The antibody Fv in this study covered a patch of strands and neighboring loops on an OB-fold nucleic acid binding protein (tRNA/helicase-type) from Parvarchaeum. The patch mixed exposed hydrophobic side chains with acidic and basic ones. All structures and changes in binding described here were computed, and none was measured.

Target sequence: MENQIIEDTSITEIKEDNSRIRIVGKVISFDDKTGIFELEDGDSRITCMSNLVSLSIKPLDLVLVTGRAISADSAFEIRADSVQSININDYTNYNKYLKIRRELTSNGS

Starting antibody: VH: QVQLKESGPGLVAPSQSLSITCTVSGFSLTRRSIHWVRQPPGKGLEWLGIIFRAGQASYDSALMSRLSISKDNSKSQVFLKMNSLQSTDTAMYYCASSEGGTSSAMDYWGQGTLVTVSA VL: DVLMTQTPLSLPVSLGDQASISCRSSQILGNEDYNKFLEWYLQKPGQSPKLLIYKASKRASGVPDRFSGSGSGTDFTLKISGVEAEDLGVYYCFQSLYFPRTFGGGTQLEIK

The two are predicted to dock like this:
Amino acid sequence: MENQIIEDTSITEIKEDNSRIRIVGKVISFDDKTGIFELEDGDSRITCMSNLVSLSIKPLDLVLVTGRAISADSAFEIRADSVQSININDYTNYNKYLKIRRELTSNGS
Amino acid sequence: QVQLKESGPGLVAPSQSLSITCTVSGFSLTRRSIHWVRQPPGKGLEWLGIIFRAGQASYDSALMSRLSISKDNSKSQVFLKMNSLQSTDTAMYYCASSEGGTSSAMDYWGQGTLVTVSA
Amino acid sequence: DVLMTQTPLSLPVSLGDQASISCRSSQILGNEDYNKFLEWYLQKPGQSPKLLIYKASKRASGVPDRFSGSGSGTDFTLKISGVEAEDLGVYYCFQSLYFPRTFGGGTQLEIK
């Protein structure tokens, strides 16, 4: 069995079909009949599917989502494997981590 | 210019199916979500459902067993299908778009198409 | 489903008056820490609805300054300062946080 690296990312930085990703955001519009919800971070949104996971999330929850980014006709969605509620400190720290990592990667170090 | 235009059958018999096409221009269906909204004569607005940019759909709870929303991005078309029509399904049917990445607001609307369900 | 209750149902005004329309939701739609998920639409006679206000308080493009939205949580207000004839029609609030999305019942703005 091959281990796949999970990429910590943001909604606007998702680029590769079938990539394993981890992302934070705010839950918008949870449809508990289908497991569809929107994940919002800043001014961006992405659709998530949670068919394989029983969820006890509610709108406005901050969450950490782990799953696969699936390209569907030039748009991305996330097939969520895990959705974990987080607090505002975790959310803030995760975004600080992403900012630092971008700056290090952008500088070619 | 952003435009949406609904095309429907006009008159439909009870128990039959409704099919309405929303044709869009001035934007890509991969960048905006499309909502369906109806308005029975003399009554208020009723939200029916949404198709997201990636093609998933969510529906009104009371109607979801009878509704289907789909799209063809290459043709810039969104389709509403409703089965088992009743006279209470008589309404003006609208499609409307919302920004897929920044807000839920329906900022562009079609002019609507009237569907009458009668024997 | 989230119930959206608008008051009043009908609002007769004189031109130049201030109008105030209330919308109350059965669920919290946002607060000062999160984006607000409440929109206002105007449907003029014989026309499609048009977006007036999004995120509870932000005016859509081309909407005059006399329209202002406010509120948070479950209670929201649309105010129109100096009502003009082109403001007549039916005003709907709309929540965009929960599925299914839901409209309020509408408030008809009309001249006395």

Numbering runs sequentially along each chain, without a standard antibody scheme. At the start, the light chain lay over target I28, P59 and L60, while the heavy chain reached across target T47, M49 and E77. Each trial was compared with the reference, meaning the best design up to that point.

## Trial 1: light-chain S96

Light-chain S96→T, in CDR-L3, was predicted to boost binding. Serine only grazed target I28, and threonine did little more, brushing target S29 as well. Elsewhere, light-chain K36 gained a salt bridge to target E40, while heavy-chain S104 lost its hydrogen bond to target R45. The branched side chain may have helped by settling the surrounding loops. This design became the reference.

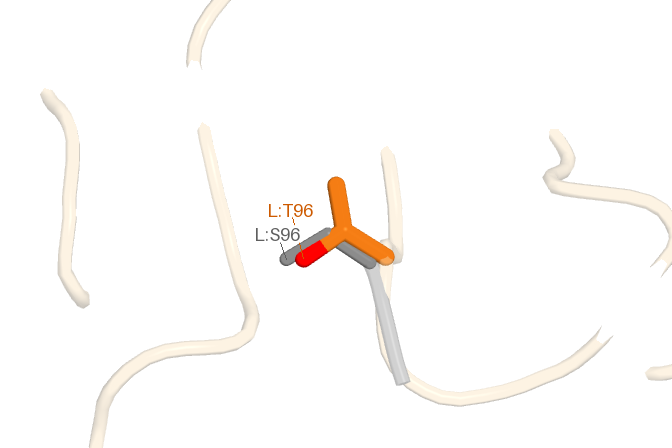
Light-chain S96→T, with no target residue near enough to draw; close-ups show the old side chain in gray, the new one in orange and target residues in blue. Dashes in these pictures mark polar contacts in a single prediction; the discussion ignores those that don't recur across predictions.

## Trial 2: light-chain K36

With light-chain K36→L in CDR-L1, predicted affinity was far lower. Lysine had paired with target E40, whereas uncharged leucine found no lasting contact. Nearby, light-chain Y34 lost its hold on target E40 and L60. The acidic E40 appeared to need a polar partner, and the lysine stayed.

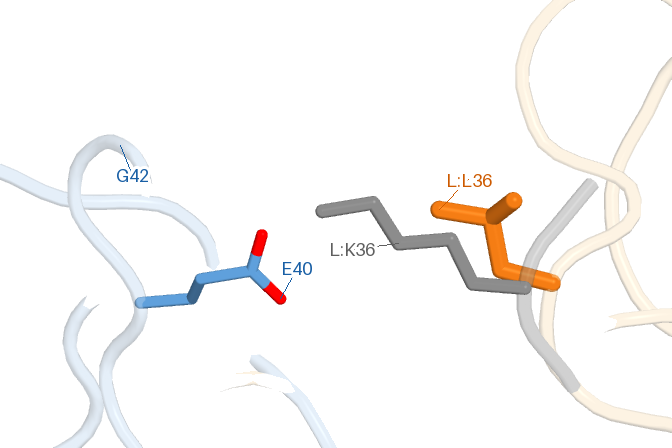
Light-chain K36→L beside target E40 and G42.

## Trial 3: light-chain L97

Light-chain L97→Y was predicted to diminish binding greatly. This CDR-L3 leucine nestled against target I28, P59 and L60, with its backbone hydrogen-bonded to target S29. The tyrosine variant could not be placed reliably on the target, so its contacts are unknown. A long aromatic side chain may simply have been too big for this hydrophobic spot.

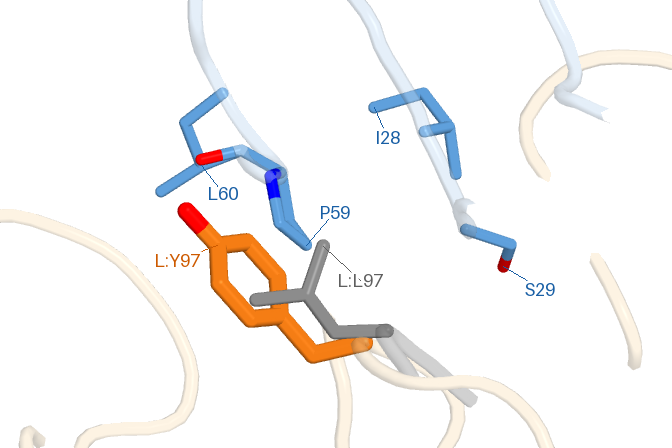
Light-chain L97→Y, overlaid on the earlier design's pose, with target I28, S29, P59 and L60.

## Trial 4: light-chain G30

The predicted effect of light-chain G30→N was strongly negative. Both residues merely skimmed target L60, but their CDR-L1 neighbors shifted: light-chain Y34 lost its contacts with target E40 and L60, and light-chain K36 lost its salt bridge. Glycine can adopt backbone angles that most residues resist, and the loop may have depended on that freedom.

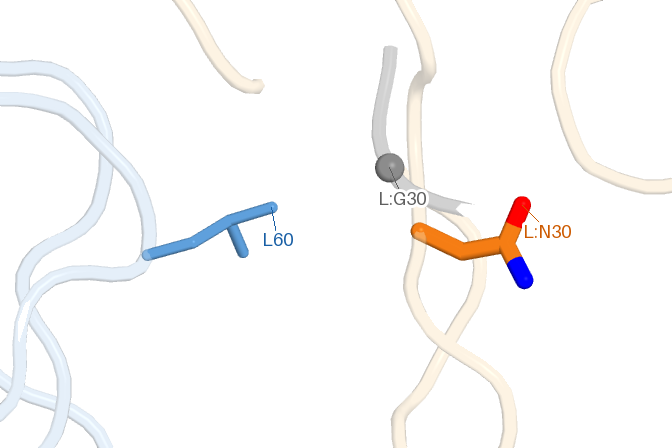
Light-chain G30→N next to target L60.

## Trial 5: light-chain Y34

Light-chain Y34→D left predicted affinity about the same. Tyrosine had rested on target K26, I28 and L60 and hydrogen-bonded to target E40. Aspartate gave all this up for a salt bridge with target K26. The charge pair seemed roughly to repay what was lost, and the reference kept its tyrosine.

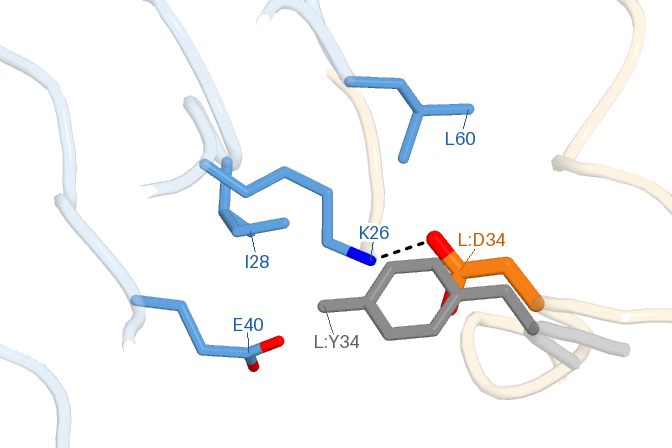
Light-chain Y34→D among target K26, I28, E40 and L60.

## Trial 6: heavy-chain T102

In CDR-H3, heavy-chain T102→N made no appreciable difference to predicted binding. Asparagine preserved threonine's packing against target D43 and added a hydrogen bond to it. Such a bond may gain little when water can satisfy the same groups. The replacement was not kept.

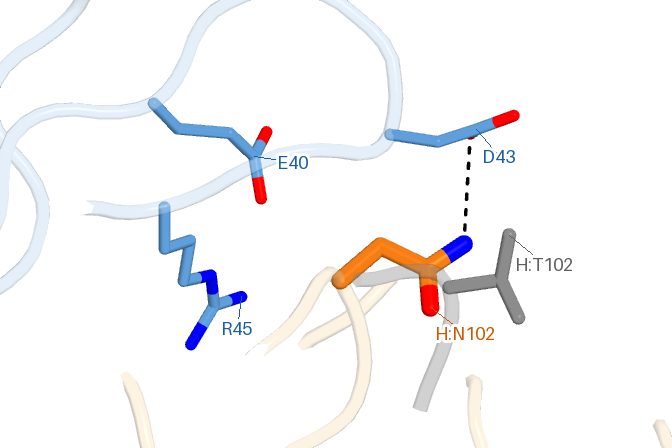
Heavy-chain T102→N with target E40, D43 and R45.

## Trial 7: light-chain T96

The light-chain T96→A variant was predicted to bind much more weakly. Alanine still brushed target S29, and only a marginal touch on target I28 disappeared at the site itself. Farther off, however, light-chain Y34 and K36 both let go of target E40. Together with the first trial, this suggested that threonine supported the arrangement of CDR-L1 in a way the smaller serine and alanine did not.

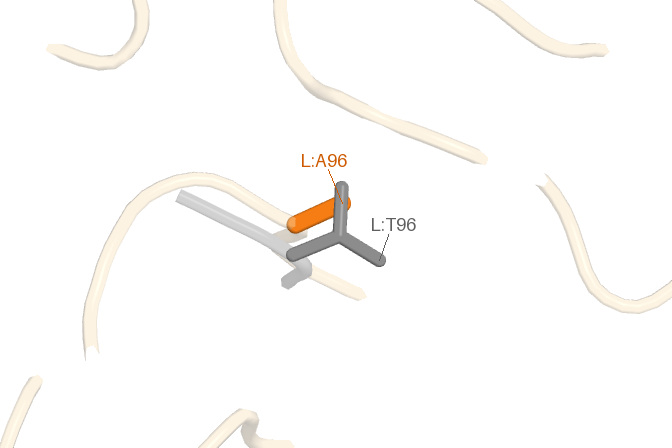
Light-chain T96→A, with no target residue close enough to appear.

## Trial 8: light-chain Y98

Predicted affinity was far lower after light-chain Y98→L. Leucine lay against target P59 just as tyrosine had, so the local contacts did not explain the drop. The losses were scattered: the light-chain K36 salt bridge, a hydrogen bond from the light-chain L97 backbone to target S29, and one from heavy-chain Q56 to target E77. Aromatic rings stack well on proline, and this one may have steadied the whole pose.

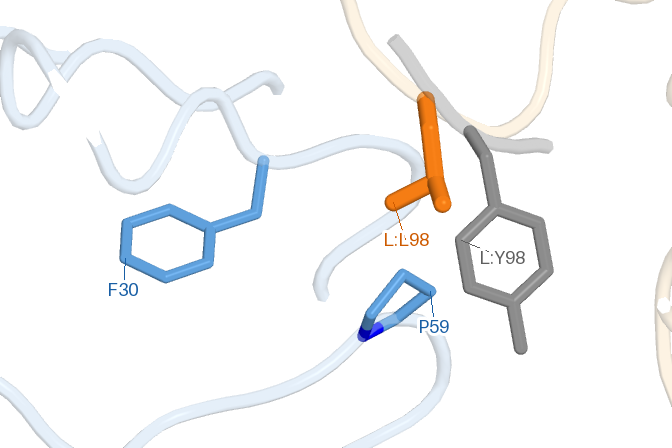
Light-chain Y98→L near target F30 and P59.

## Trial 9: heavy-chain S58

Heavy-chain S58→Y had a large negative predicted effect. The small CDR-H2 serine had hydrogen-bonded to target D31, and no trustworthy pose emerged with tyrosine. Although both carry a hydroxyl, tyrosine holds it much farther from the backbone, on a ring that probably had no room here.

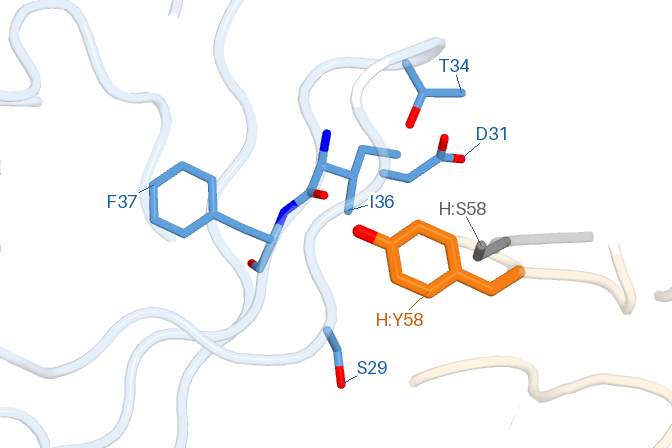
Heavy-chain S58→Y, superimposed on the earlier design's pose, with target S29, D31, T34, I36 and F37.

## Trial 10: light-chain G30

Light-chain G30→R was predicted to diminish binding sharply. Arginine, like glycine, hardly reached target L60. Light-chain N31 moved onto that leucine, while light-chain Y34 again lost both it and target E40. With asparagine and arginine faring similarly, the likely problem was the loss of glycine itself.

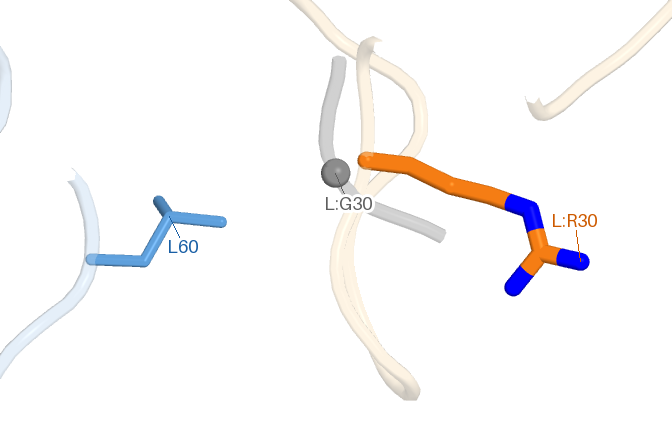
Light-chain G30→R alongside target L60.

## Trial 11: light-chain F99

The design with light-chain F99→L was predicted to bind more tightly. Phenylalanine had packed against target S29 and D31, and leucine kept these contacts while also meeting target F30. The smaller, more flexible side chain apparently sat better against this strand. It joined light-chain T96 in the new reference.

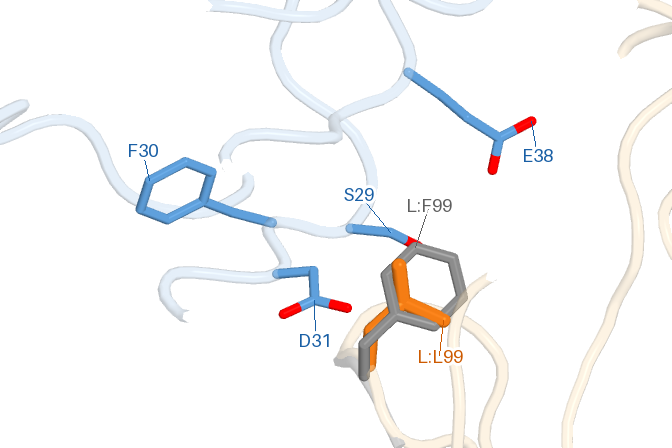
Light-chain F99→L with target S29, F30, D31 and E38.

## Trial 12: heavy-chain A105

For heavy-chain A105→E, the predicted effect was negative. Neither residue made steady contact with the target, but CDR-H3 rearranged its contacts: heavy-chain S103 gained a hydrogen bond to target E38, and heavy-chain T102 came away from target D43. An extra negative charge may have been unwelcome in a loop facing acidic residues.

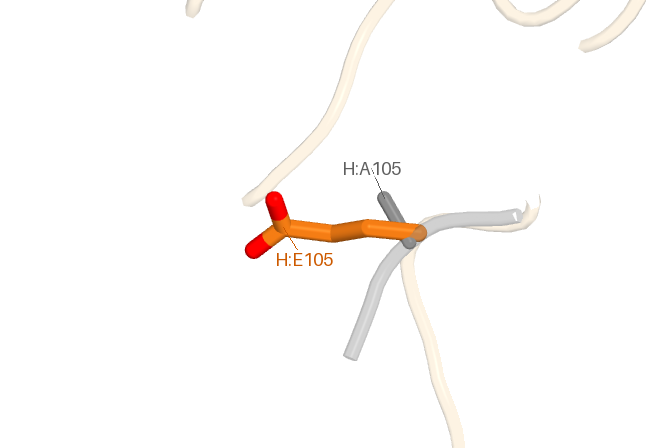
Heavy-chain A105→E, with no target residue within drawing range.

## Trial 13: light-chain L97

Light-chain L97→P lowered predicted affinity. Proline retained the bond between the two backbones at target S29 and still touched target L60, but it no longer packed against target I28 or P59. In CDR-L1, light-chain Y34 and K36 released target E40, which light-chain N35 picked up. Proline seemed to cover too little of the patch where tyrosine had seemed too large.

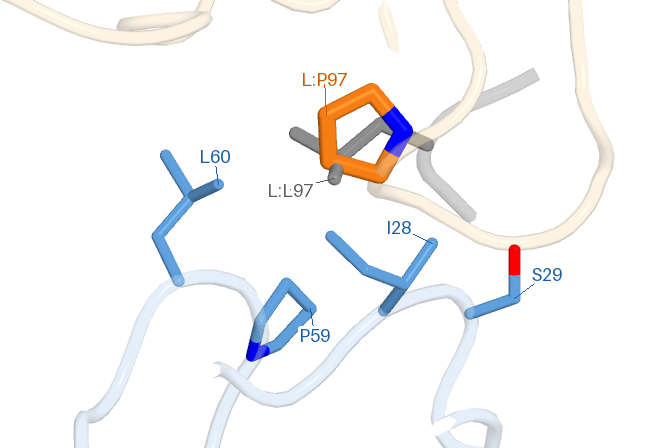
Light-chain L97→P against target I28, S29, P59 and L60.

## Trial 14: heavy-chain Q56

Predicted affinity was higher with heavy-chain Q56→L, in CDR-H2. Glutamine had lain against target I36, T47 and E77, hydrogen-bonding to the last. Leucine exchanged T47 for target M49 and bonded to E77 through the backbone, while heavy-chain A54 gained contact with target F76. A nonpolar side chain plausibly suited the space between isoleucine and methionine, and this replacement entered the reference.

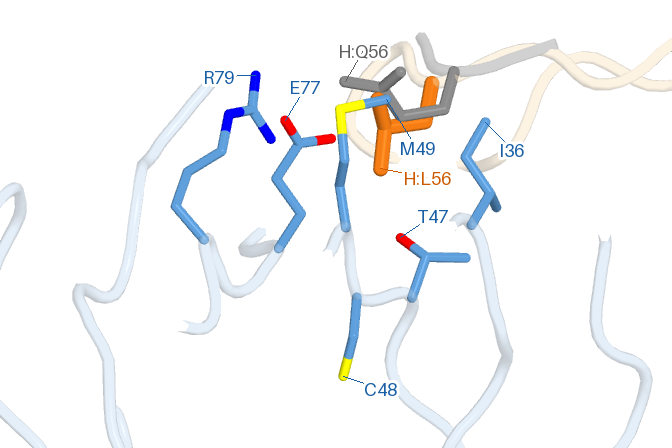
Heavy-chain Q56→L among target I36, T47, C48, M49, E77 and R79.

## Trial 15: light-chain L99

With light-chain L99→W, the antibody was predicted to bind more weakly. Tryptophan covered target S29, F30 and D31 as leucine had, and even added a hydrogen bond to D31, so the contacts alone did not account for the result. Since leucine outperformed both aromatic residues, a bulky, rigid ring was probably an awkward fit.

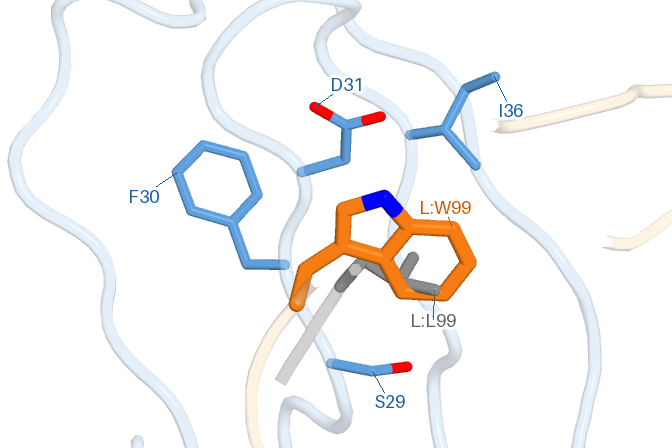
Light-chain L99→W with target S29, F30, D31 and I36.

## What this target wants

The best design came from trial 14 and carried light-chain S96→T + light-chain F99→L + heavy-chain Q56→L. It was predicted to bind far more tightly than the starting antibody, with a confidently modelled interface.

Final antibody: VH: QVQLKESGPGLVAPSQSLSITCTVSGFSLTRRSIHWVRQPPGKGLEWLGIIFRAGLASYDSALMSRLSISKDNSKSQVFLKMNSLQSTDTAMYYCASSEGGTSSAMDYWGQGTLVTVSA VL: DVLMTQTPLSLPVSLGDQASISCRSSQILGNEDYNKFLEWYLQKPGQSPKLLIYKASKRASGVPDRFSGSGSGTDFTLKISGVEAEDLGVYYCFQTLYLPRTFGGGTQLEIK

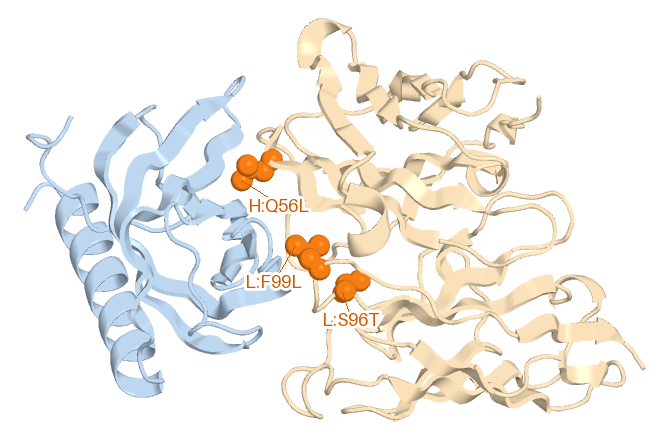
The whole final complex, with the target in pale blue, the antibody in pale orange and side chains that differ from the start as orange spheres.

The predictions favored medium-sized hydrophobic side chains at the main packing sites: light-chain L97 on target I28, P59 and L60, light-chain L99 along target S29 to D31, and heavy-chain L56 against target I36 and M49. Target P59 preferred the ring of light-chain Y98 to leucine.

Among polar contacts, they favored a positive charge at light-chain 36 for target E40 and a small hydrogen-bonding residue at heavy-chain 58 for target D31. Light-chain R101 also paired with target E38, though it was never varied. Light-chain G30 and T96 mattered despite scarcely touching the target, probably by shaping the loops, whereas light-chain 34 and heavy-chain 102 each tolerated an alternative.

The predictions argued against aromatic bulk at light-chain 97 and 99 or heavy-chain 58, proline at light-chain 97, and glutamate at heavy-chain 105. An added hydrogen bond did not by itself raise predicted affinity, and fit appeared to matter more.